Editing an antibody Fv against a chagasin-domain protein

The target was a proteinase inhibitor I42 chagasin domain-containing protein from Actinomycetes, possibly a single domain of the full protein. The site lay on its β-strands and combined a run of glutamates with hydrophobic side chains, a histidine and an arginine.

Target sequence: MADYVIEHAAAEVELETKPGETVLVVLEENATTGFRWAVAVAEGPVETVSSEYSPSAPGRPGAGGSREICLRTTRSGAAHVRLELARSWSGEIVDTMQITLRVS

Starting Fv: VH: QVQLQQSGADLVRPGASVKLSCTASGFSMYYSFIHWVKQRPEQGLEWIGRIIPGQGSTKYAPKFQDKATLTADTSSNTAYLQLSSLTSEDTAVYYCGRGLSIKSWGQGTTLTVSS VL: DIVMTQSQKLMSTSVGDRVSITCKASQIDDSFVAWYQQKPGQSPKPLIYLASIRYTGVPDRFTGSGSGTDFTLTINNVQSDDLADYFCLQYFTDILTFGAGTKLELK

Folding the sequences together gives this model.
Amino acid sequence: MADYVIEHAAAEVELETKPGETVLVVLEENATTGFRWAVAVAEGPVETVSSEYSPSAPGRPGAGGSREICLRTTRSGAAHVRLELARSWSGEIVDTMQITLRVS
Amino acid sequence: QVQLQQSGADLVRPGASVKLSCTASGFSMYYSFIHWVKQRPEQGLEWIGRIIPGQGSTKYAPKFQDKATLTADTSSNTAYLQLSSLTSEDTAVYYCGRGLSIKSWGQGTTLTVSS
Amino acid sequence: DIVMTQSQKLMSTSVGDRVSITCKASQIDDSFVAWYQQKPGQSPKPLIYLASIRYTGVPDRFTGSGSGTDFTLTINNVQSDDLADYFCLQYFTDILTFGAGTKLELK
């Protein structure tokens, strides 16, 4: 279980964590649109542990699924992560999320 | 549009306490570092402390540890700076700010402590 | 506490000049330095974060540089609108500290 769970209710999220703690980012993503959430920038003592997509339930055509990106802090300091919802073939960005971590 | 709106100017007597407010629009304070900064007339900037409202986490500069109390009400999207045992040294403009690097600033509240 | 020293309190310049404002940290800082501009009666305006990254809307003539203990805000092609006080901030530690400020004025 992640130490923190955040949703894309806010474009910018700032948290204080301890070294080694995990942050699970839960994002709406509709695979049929071609747009995918990805880590575009990761600076400081943070690493991406996983990125997993869960489609919508059966019987809901065109409904979006979710993308779960797990981040882990590694050492004291400040970390900055920018997530982008982008279409890989065009590079078009339609949404972003910024996560700032004070690791202490 | 991100804004931090601070309470109006206040005139108080020595020995009293005061509570200054900072209300956010265009973002939720819940996931934000909210800082308070003091600036005496014609002086530099002094960091008082910060709060992370969603975590209830506070940090204070040592100088302000016994002077300032930071609180927030996430339902009203408002942060507060309480100053106690006021003296003339507390006469200043007080700013609130958003972000780890303090990337957004309120307009400031002028506090005057006078007999 | 990390002390941020701006050794120049007042700097005189001319429009079109290049000016460098320095800030020295009392300890090694991992580039968590910000710069602000402040005019009389106004809130500080953010210019630079992470020592060298401009905030959106900040003109290219403002550049930040430095690492370790020595940080610099450089203003190229100074304009009259750039005449203000400039402050550095360290946010490497949990206790943030500002430099005392540098006033930039016209010769």

None of these antibodies was made or assayed; all structures and binding outcomes were computed. Numbering is sequential along each chain and follows no antibody scheme. Binder residues are marked VH or VL, and unmarked residues belong to the target. Each round was built on, and compared with, the best design so far, called the parent.

1. For VH Phe33Ser, predicted binding to the target was much lower. In CDR-H1, VH Phe33 had rested against target Glu14, Leu15 and Arg102 while its backbone hydrogen-bonded to Glu14. The serine variant could not be placed on the target with confidence. Serine offers the same backbone groups, so the likely loss was the fit of the ring against those residues.

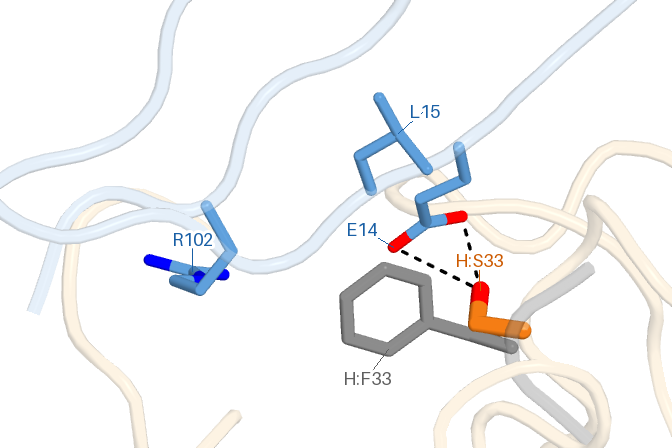
VH Phe33Ser with target Glu14, Leu15 and Arg102, showing the old side chain in gray, the new one in orange and the target residues in blue. Each close-up shows one of several predicted models, with close polar atoms joined by dashes; the discussion ignores those that don't recur across predictions.

2. As a result of VH Phe33Asp, modelled affinity decreased sharply. Again no reliable binding arrangement emerged. Besides removing the ring, aspartate would have put a negative charge beside target Glu14, although the neutral serine had shown that repulsion was not needed for a large loss.

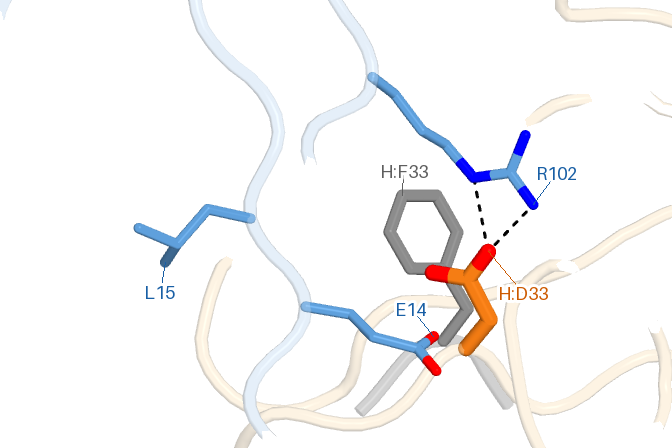
VH Phe33Asp with target Glu14, Leu15 and Arg102.

3. Owing to VL Asp94Gly, the complex was predicted to weaken greatly. This CDR-L3 aspartate had formed a salt bridge with target Arg102 while lying close to the like-charged Glu16. With glycine, the placement of the Fv became uncertain. Any relief from repulsion was apparently outweighed by losing the salt bridge, or by a more flexible loop.

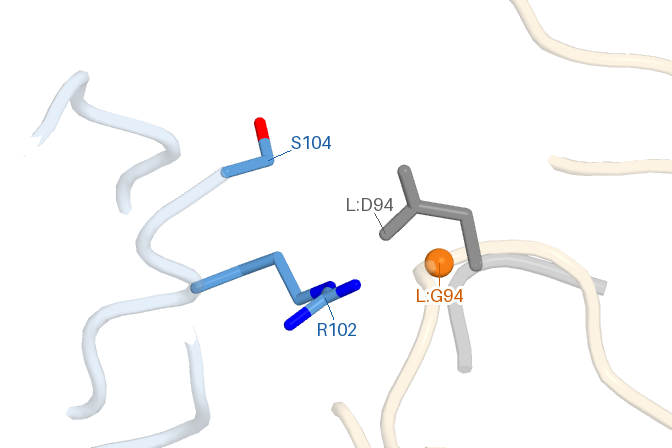
VL Asp94Gly with target Arg102 and Ser104.

4. In this round, VH Arg98Asn rendered the modelled binder far less sticky toward the target. The CDR-H3 arginine had been salt-bridged to target Glu12, and the variant gave no dependable complex to inspect. Asparagine is shorter and uncharged, so it probably could not replace that pairing. The starting Fv remained the parent.

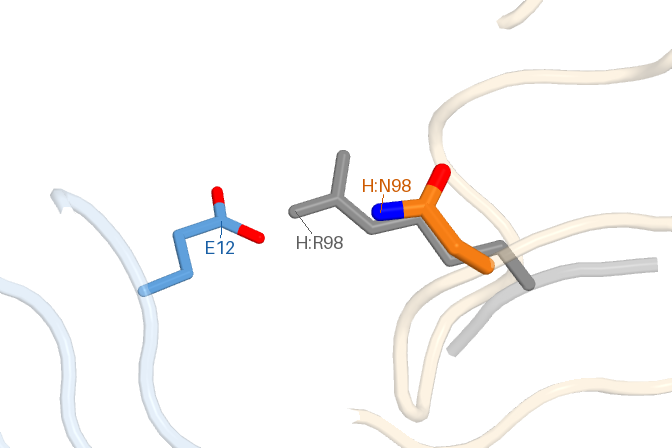
VH Arg98Asn with target Glu12.

5. As a result of VH Leu100Phe, predicted affinity toward the target was gained. The CDR-H3 leucine had packed against target Thr100. Phenylalanine kept that contact and the backbone hydrogen bond to Glu14, and also reached Ala78 and Arg102. The larger, flat side chain probably covered strand surface that leucine had left open. This design became the parent.

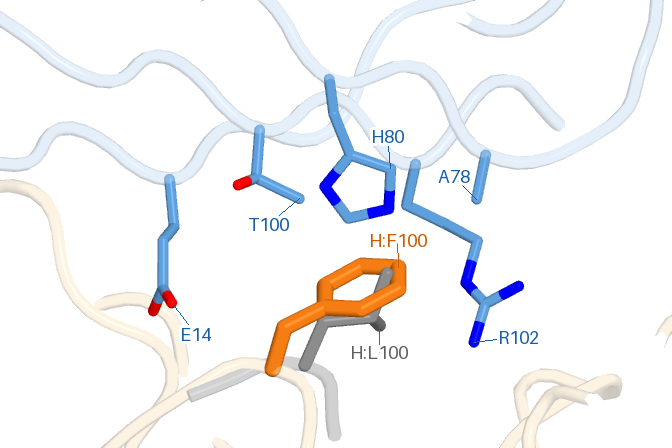
VH Leu100Phe with target Glu14, Ala78, His80, Thr100 and Arg102.

6. For VH Ile52Leu + VL Ser31Lys, computed binding to the target was higher. In CDR-H2, isoleucine had touched only target Glu16, whereas leucine lay along Glu14, Leu15 and Glu16, perhaps because it branches farther from the backbone. VL position 31, in CDR-L1, made no lasting target contact before or after. The contacts pointed to the leucine, but the edits were not tried separately. Both were carried forward.

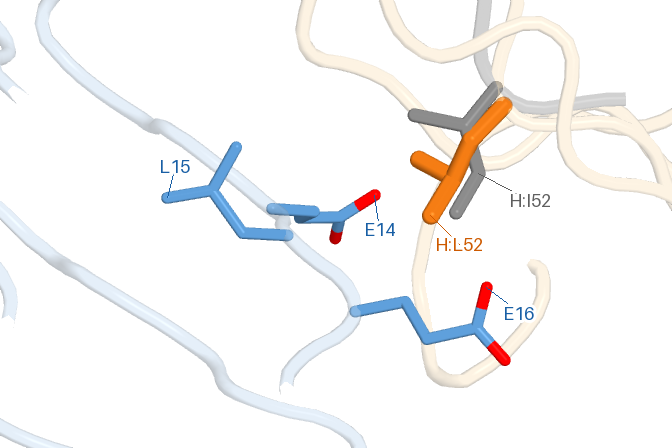
VH Ile52Leu with target Glu14, Leu15 and Glu16.

7. As a result of VH Phe33Tyr, predicted affinity decreased steeply. Tyrosine kept the packing and the backbone hydrogen bond that the parent's phenylalanine made with target Glu14. Contacts even appeared elsewhere, including VH Phe100 with Leu101 and VL Leu50 with His80, so the contacts did not explain the loss. The added hydroxyl may have been hard to accommodate.

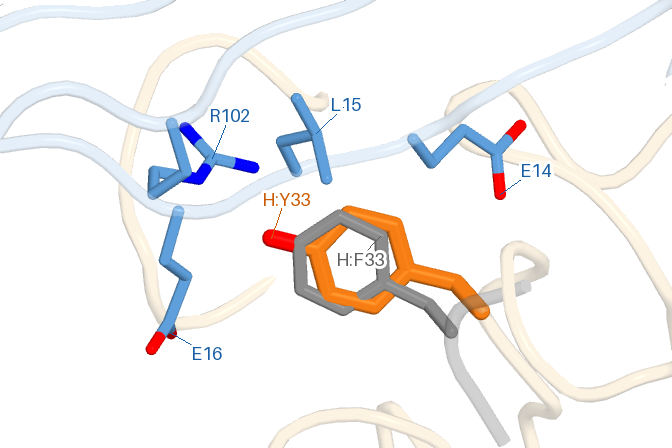
VH Phe33Tyr with target Glu14, Leu15, Glu16 and Arg102.

8. Owing to VH Phe33Leu + VL Thr93Asn, the modelled complex weakened greatly. Leucine still packed against target Glu14 and bonded to it through the backbone, and VL Asn93 in CDR-L3 retained the backbone hydrogen bond to Arg102. No missing contact accounted for the result. Leucine may have been a poor match for the ring's shape, but the VL edit could also have contributed.

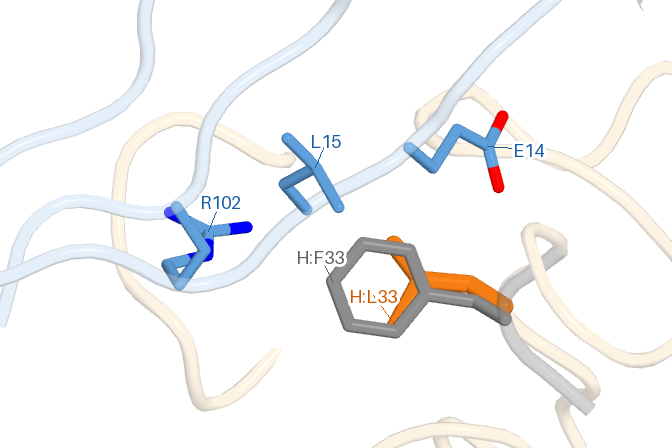
VH Phe33Leu with target Glu14, Leu15 and Arg102.

9. In this round, VH Gln55Arg + VL Tyr91Ser left the binder with less predicted grip on the target. The CDR-H2 glutamine had packed against target Glu16 and hydrogen-bonded to its backbone. Arginine exchanged those contacts for a hydrogen bond to Tyr4. VL Ser91 kept the CDR-L3 backbone bond to Arg102. Either leaving Glu16 or removing the VL ring could have been responsible.

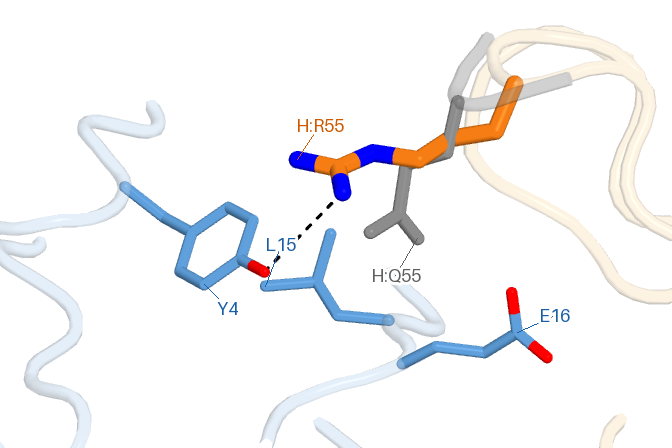
VH Gln55Arg with target Tyr4, Leu15 and Glu16.

10. As a result of VH Ser57Asp, much of the predicted affinity toward the target was lost. The CDR-H2 serine had hydrogen-bonded to target Glu16, and the variant found no convincing position on the target. A hydroxyl can donate a hydrogen bond to glutamate, whereas a second carboxylate would be expected to repel it.

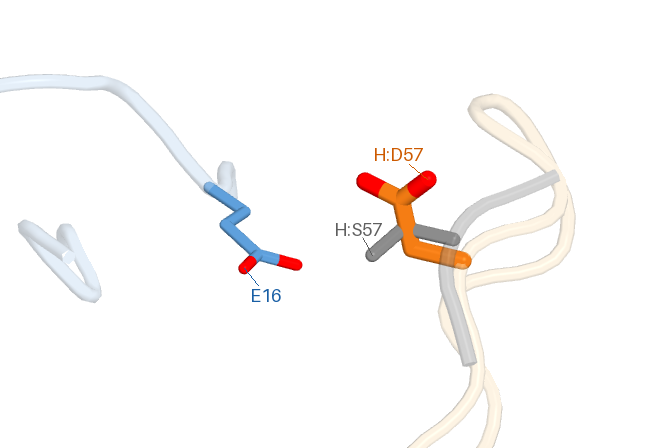
VH Ser57Asp with target Glu16.

11. For VH Tyr31Val + VL Tyr91Glu, modelled binding to the target was lower. The CDR-H1 tyrosine had covered target Ile6, Val13 and Leu15, while valine reached only Val13. The backbone bonds from VH position 31 to Glu14 and VL position 91 to Arg102 survived. Reduced hydrophobic cover was a possible cause, but so was replacing VL Tyr91, which had also been changed in round 9.

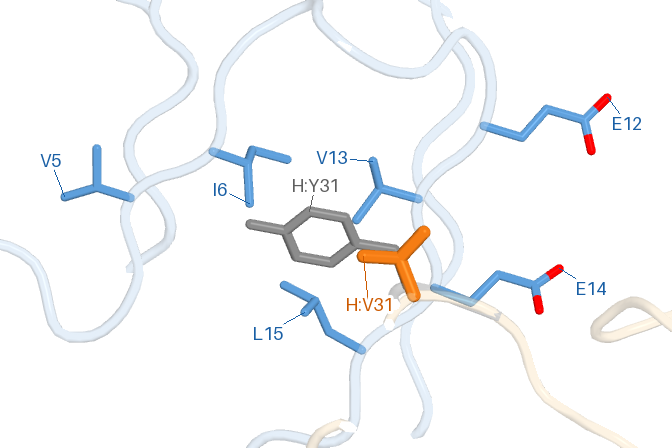
VH Tyr31Val with target Val5, Ile6 and Glu12 through Leu15.

12. After VH Tyr31Asn + VL Thr93Glu, predicted affinity held at about the parent's level. Asparagine kept the backbone pairing with target Glu14 but gave up the packing against Ile6, Val13 and Leu15. VL Glu93 kept its backbone bond to Arg102, and VH Phe33 picked up Leu15 and Arg102. Either the tyrosine's packing was dispensable or something offset its loss, perhaps the new negative charge near Arg102. Neither edit was kept.

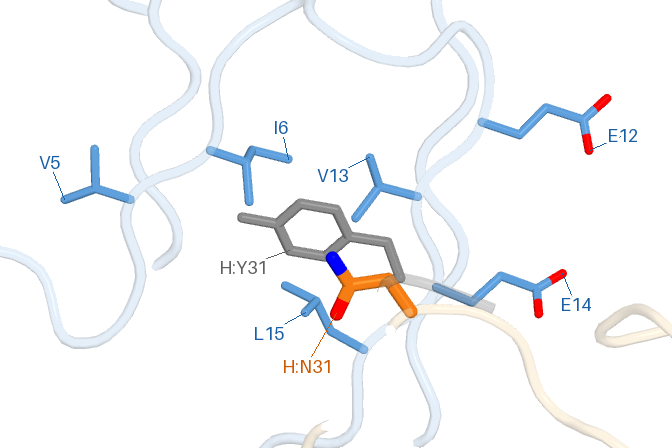
VH Tyr31Asn with target Val5, Ile6 and Glu12 through Leu15.

13. Owing to VH Phe33Arg + VL Thr93Ile, the complex was predicted to weaken severely. The original residues had engaged target Glu14 and Arg102, respectively, and the variant's structure was too uncertain to assign contacts. Arginine might seem a natural partner for Glu14, but the result matched the other replacements of VH Phe33. The share due to the VL edit was unknown.

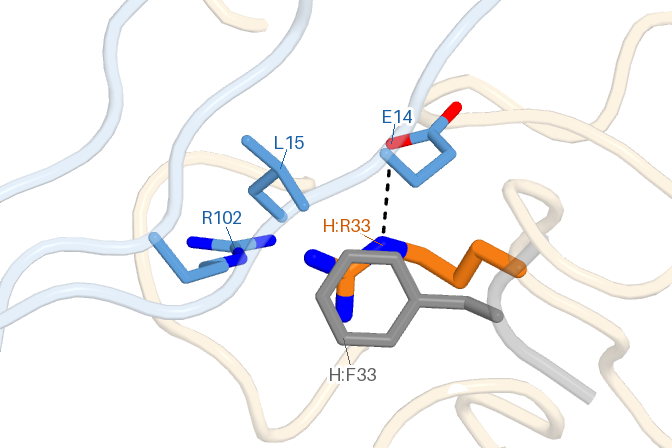
VH Phe33Arg with target Glu14, Leu15 and Arg102.

14. In this round, VH Ser32Ala + VH Arg50Gly rendered the modelled binder much less sticky toward the target. VH position 32, in CDR-H1, only grazed target Glu14 with either side chain. Glycine in CDR-H2 removed the salt bridge from VH Arg50 to Glu16, and the backbone bonds from VL Tyr91 and VL Phe92 to Arg102 also disappeared. The missing arginine seemed the likelier cause, though it was not isolated.

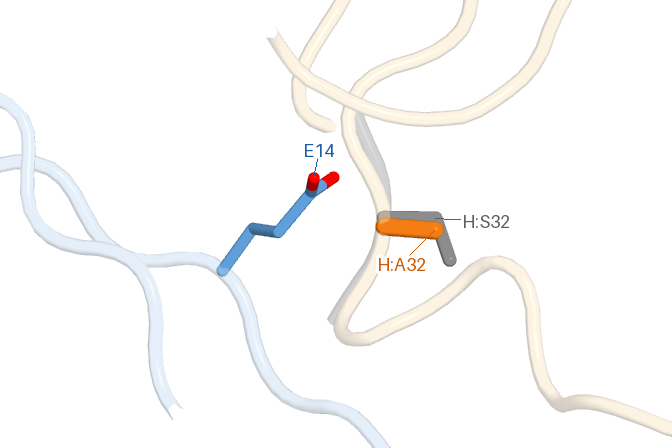
VH Ser32Ala with target Glu14.

15. As a result of VH Phe33His + VL Phe92Gln, computed affinity toward the target was lost. Histidine kept the backbone bond to target Glu14 and replaced the packing there with a further hydrogen bond. VL Gln92 preserved the CDR-L3 backbone bond to Arg102. The drop was smaller than in the other rounds that replaced VH Phe33, possibly because a compact, flat ring remained, but the paired edit left this open.

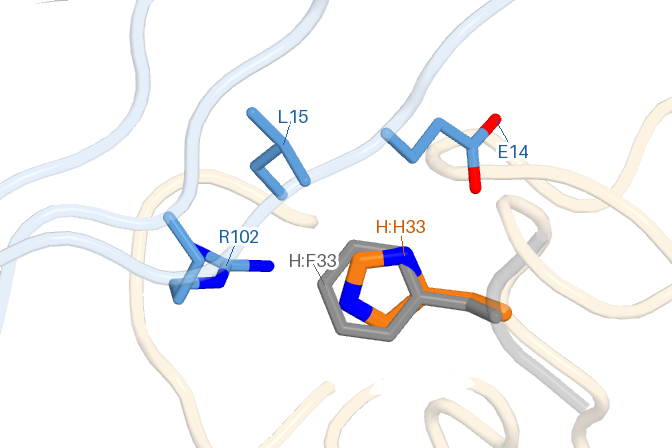
VH Phe33His with target Glu14, Leu15 and Arg102.

16. For VH Tyr31Asn + VH Leu52Ser, predicted binding to the target was lower. Asparagine touched target Ala10 and Val13 and kept the backbone pairing with Glu14. Serine made no persistent contact where leucine had spanned Glu14, Leu15 and Glu16. Since VH Tyr31Asn had been tolerated in round 12, albeit with a different partner edit, the loss of leucine was the more probable cause.

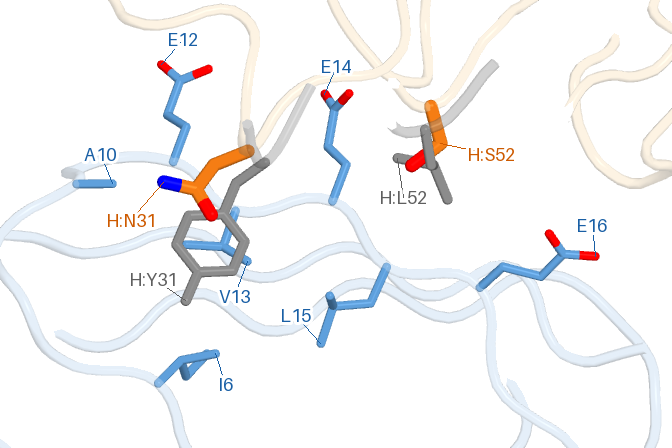
VH Tyr31Asn + VH Leu52Ser with target Ile6, Ala10 and Glu12 through Glu16.

17. As a result of VL Phe32Met + VL Ile53Glu, modelled affinity increased. In CDR-L1, phenylalanine had contacted target Ala78, while methionine reached both Ala78 and His80, plausibly because its flexible chain could follow the surface. VL position 53, in CDR-L2, had no stable target contact in either form, though an indirect effect could not be excluded. Both edits passed into the parent.

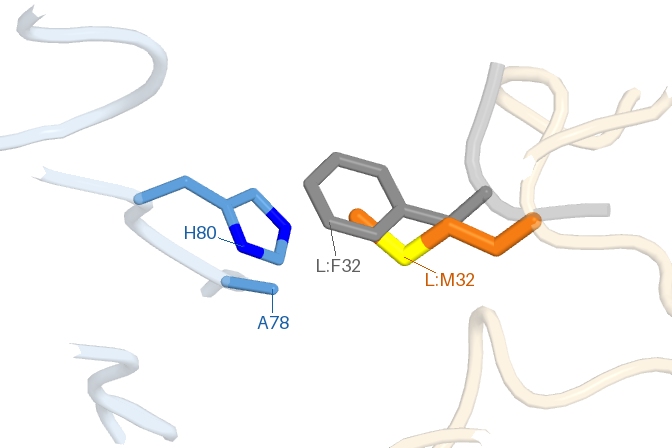
VL Phe32Met with target Ala78 and His80.

18. Owing to VH Gly54Lys + VL Phe92Asp, the computed complex weakened greatly. Lysine touched target Leu15 where the CDR-H2 glycine had made no regular contact, and VL Asp92 kept the backbone bond to Arg102. VH Tyr31 lost Leu15 and gained Ala10, while VL Asp30 gained a salt bridge to Arg75. These shifts did not clearly explain so large a drop. Replacing glycine may have strained the loop, or the VL ring may have mattered. The edits were discarded.

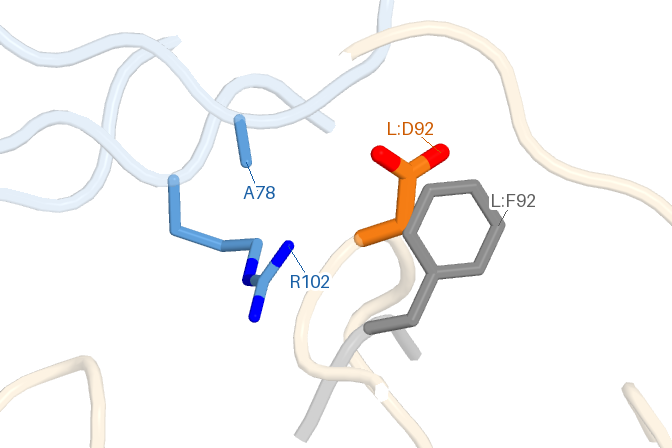
VL Phe92Asp with target Ala78 and Arg102.

The best design was the one from round 17, carrying VH Ile52Leu + VH Leu100Phe + VL Ser31Lys + VL Phe32Met + VL Ile53Glu. It was predicted to bind far better than the starting Fv.

Final Fv: VH: QVQLQQSGADLVRPGASVKLSCTASGFSMYYSFIHWVKQRPEQGLEWIGRILPGQGSTKYAPKFQDKATLTADTSSNTAYLQLSSLTSEDTAVYYCGRGFSIKSWGQGTTLTVSS VL: DIVMTQSQKLMSTSVGDRVSITCKASQIDDKMVAWYQQKPGQSPKPLIYLASERYTGVPDRFTGSGSGTDFTLTINNVQSDDLADYFCLQYFTDILTFGAGTKLELK

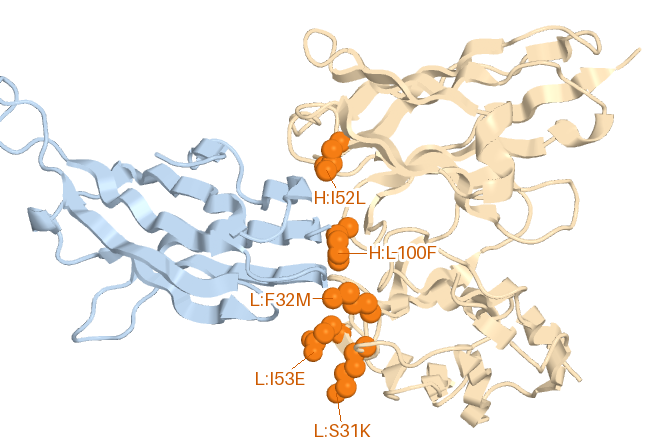
The whole final complex, with the target in pale blue, the binder in pale orange and the side chains that differ from the start as orange spheres.

The predictions favored a binder that matched the charges on the target's strands. VH Arg98 and VH Lys103 paired with Glu12, VH Arg50 with Glu16, and VL Asp94 with Arg102, while the neutral hydrogen-bonding residues VH Gln55 and VH Ser57 also held Glu16. Backbone bonds tied VH positions 31, 33 and 100 to Glu14 and VL positions 91 to 93 to Arg102, but keeping those bonds did not make the side chains interchangeable.

Around this polar network, the predictions favored well-fitted hydrophobic side chains. The clearest cases were phenylalanine at VH 33, which no tested replacement equalled, and phenylalanine at VH 100. Leucine at VH 52 and methionine at VL 32 were supported only by paired edits, as was the tolerance for asparagine at VH 31. The changes to avoid were removing salt-bridge partners, placing an acid at VH 57 beside Glu16, and altering VH Phe33, even by a hydroxyl. Less certainly, the results also argued for keeping VH Gly54 and the aromatic rings at VL 91 and VL 92.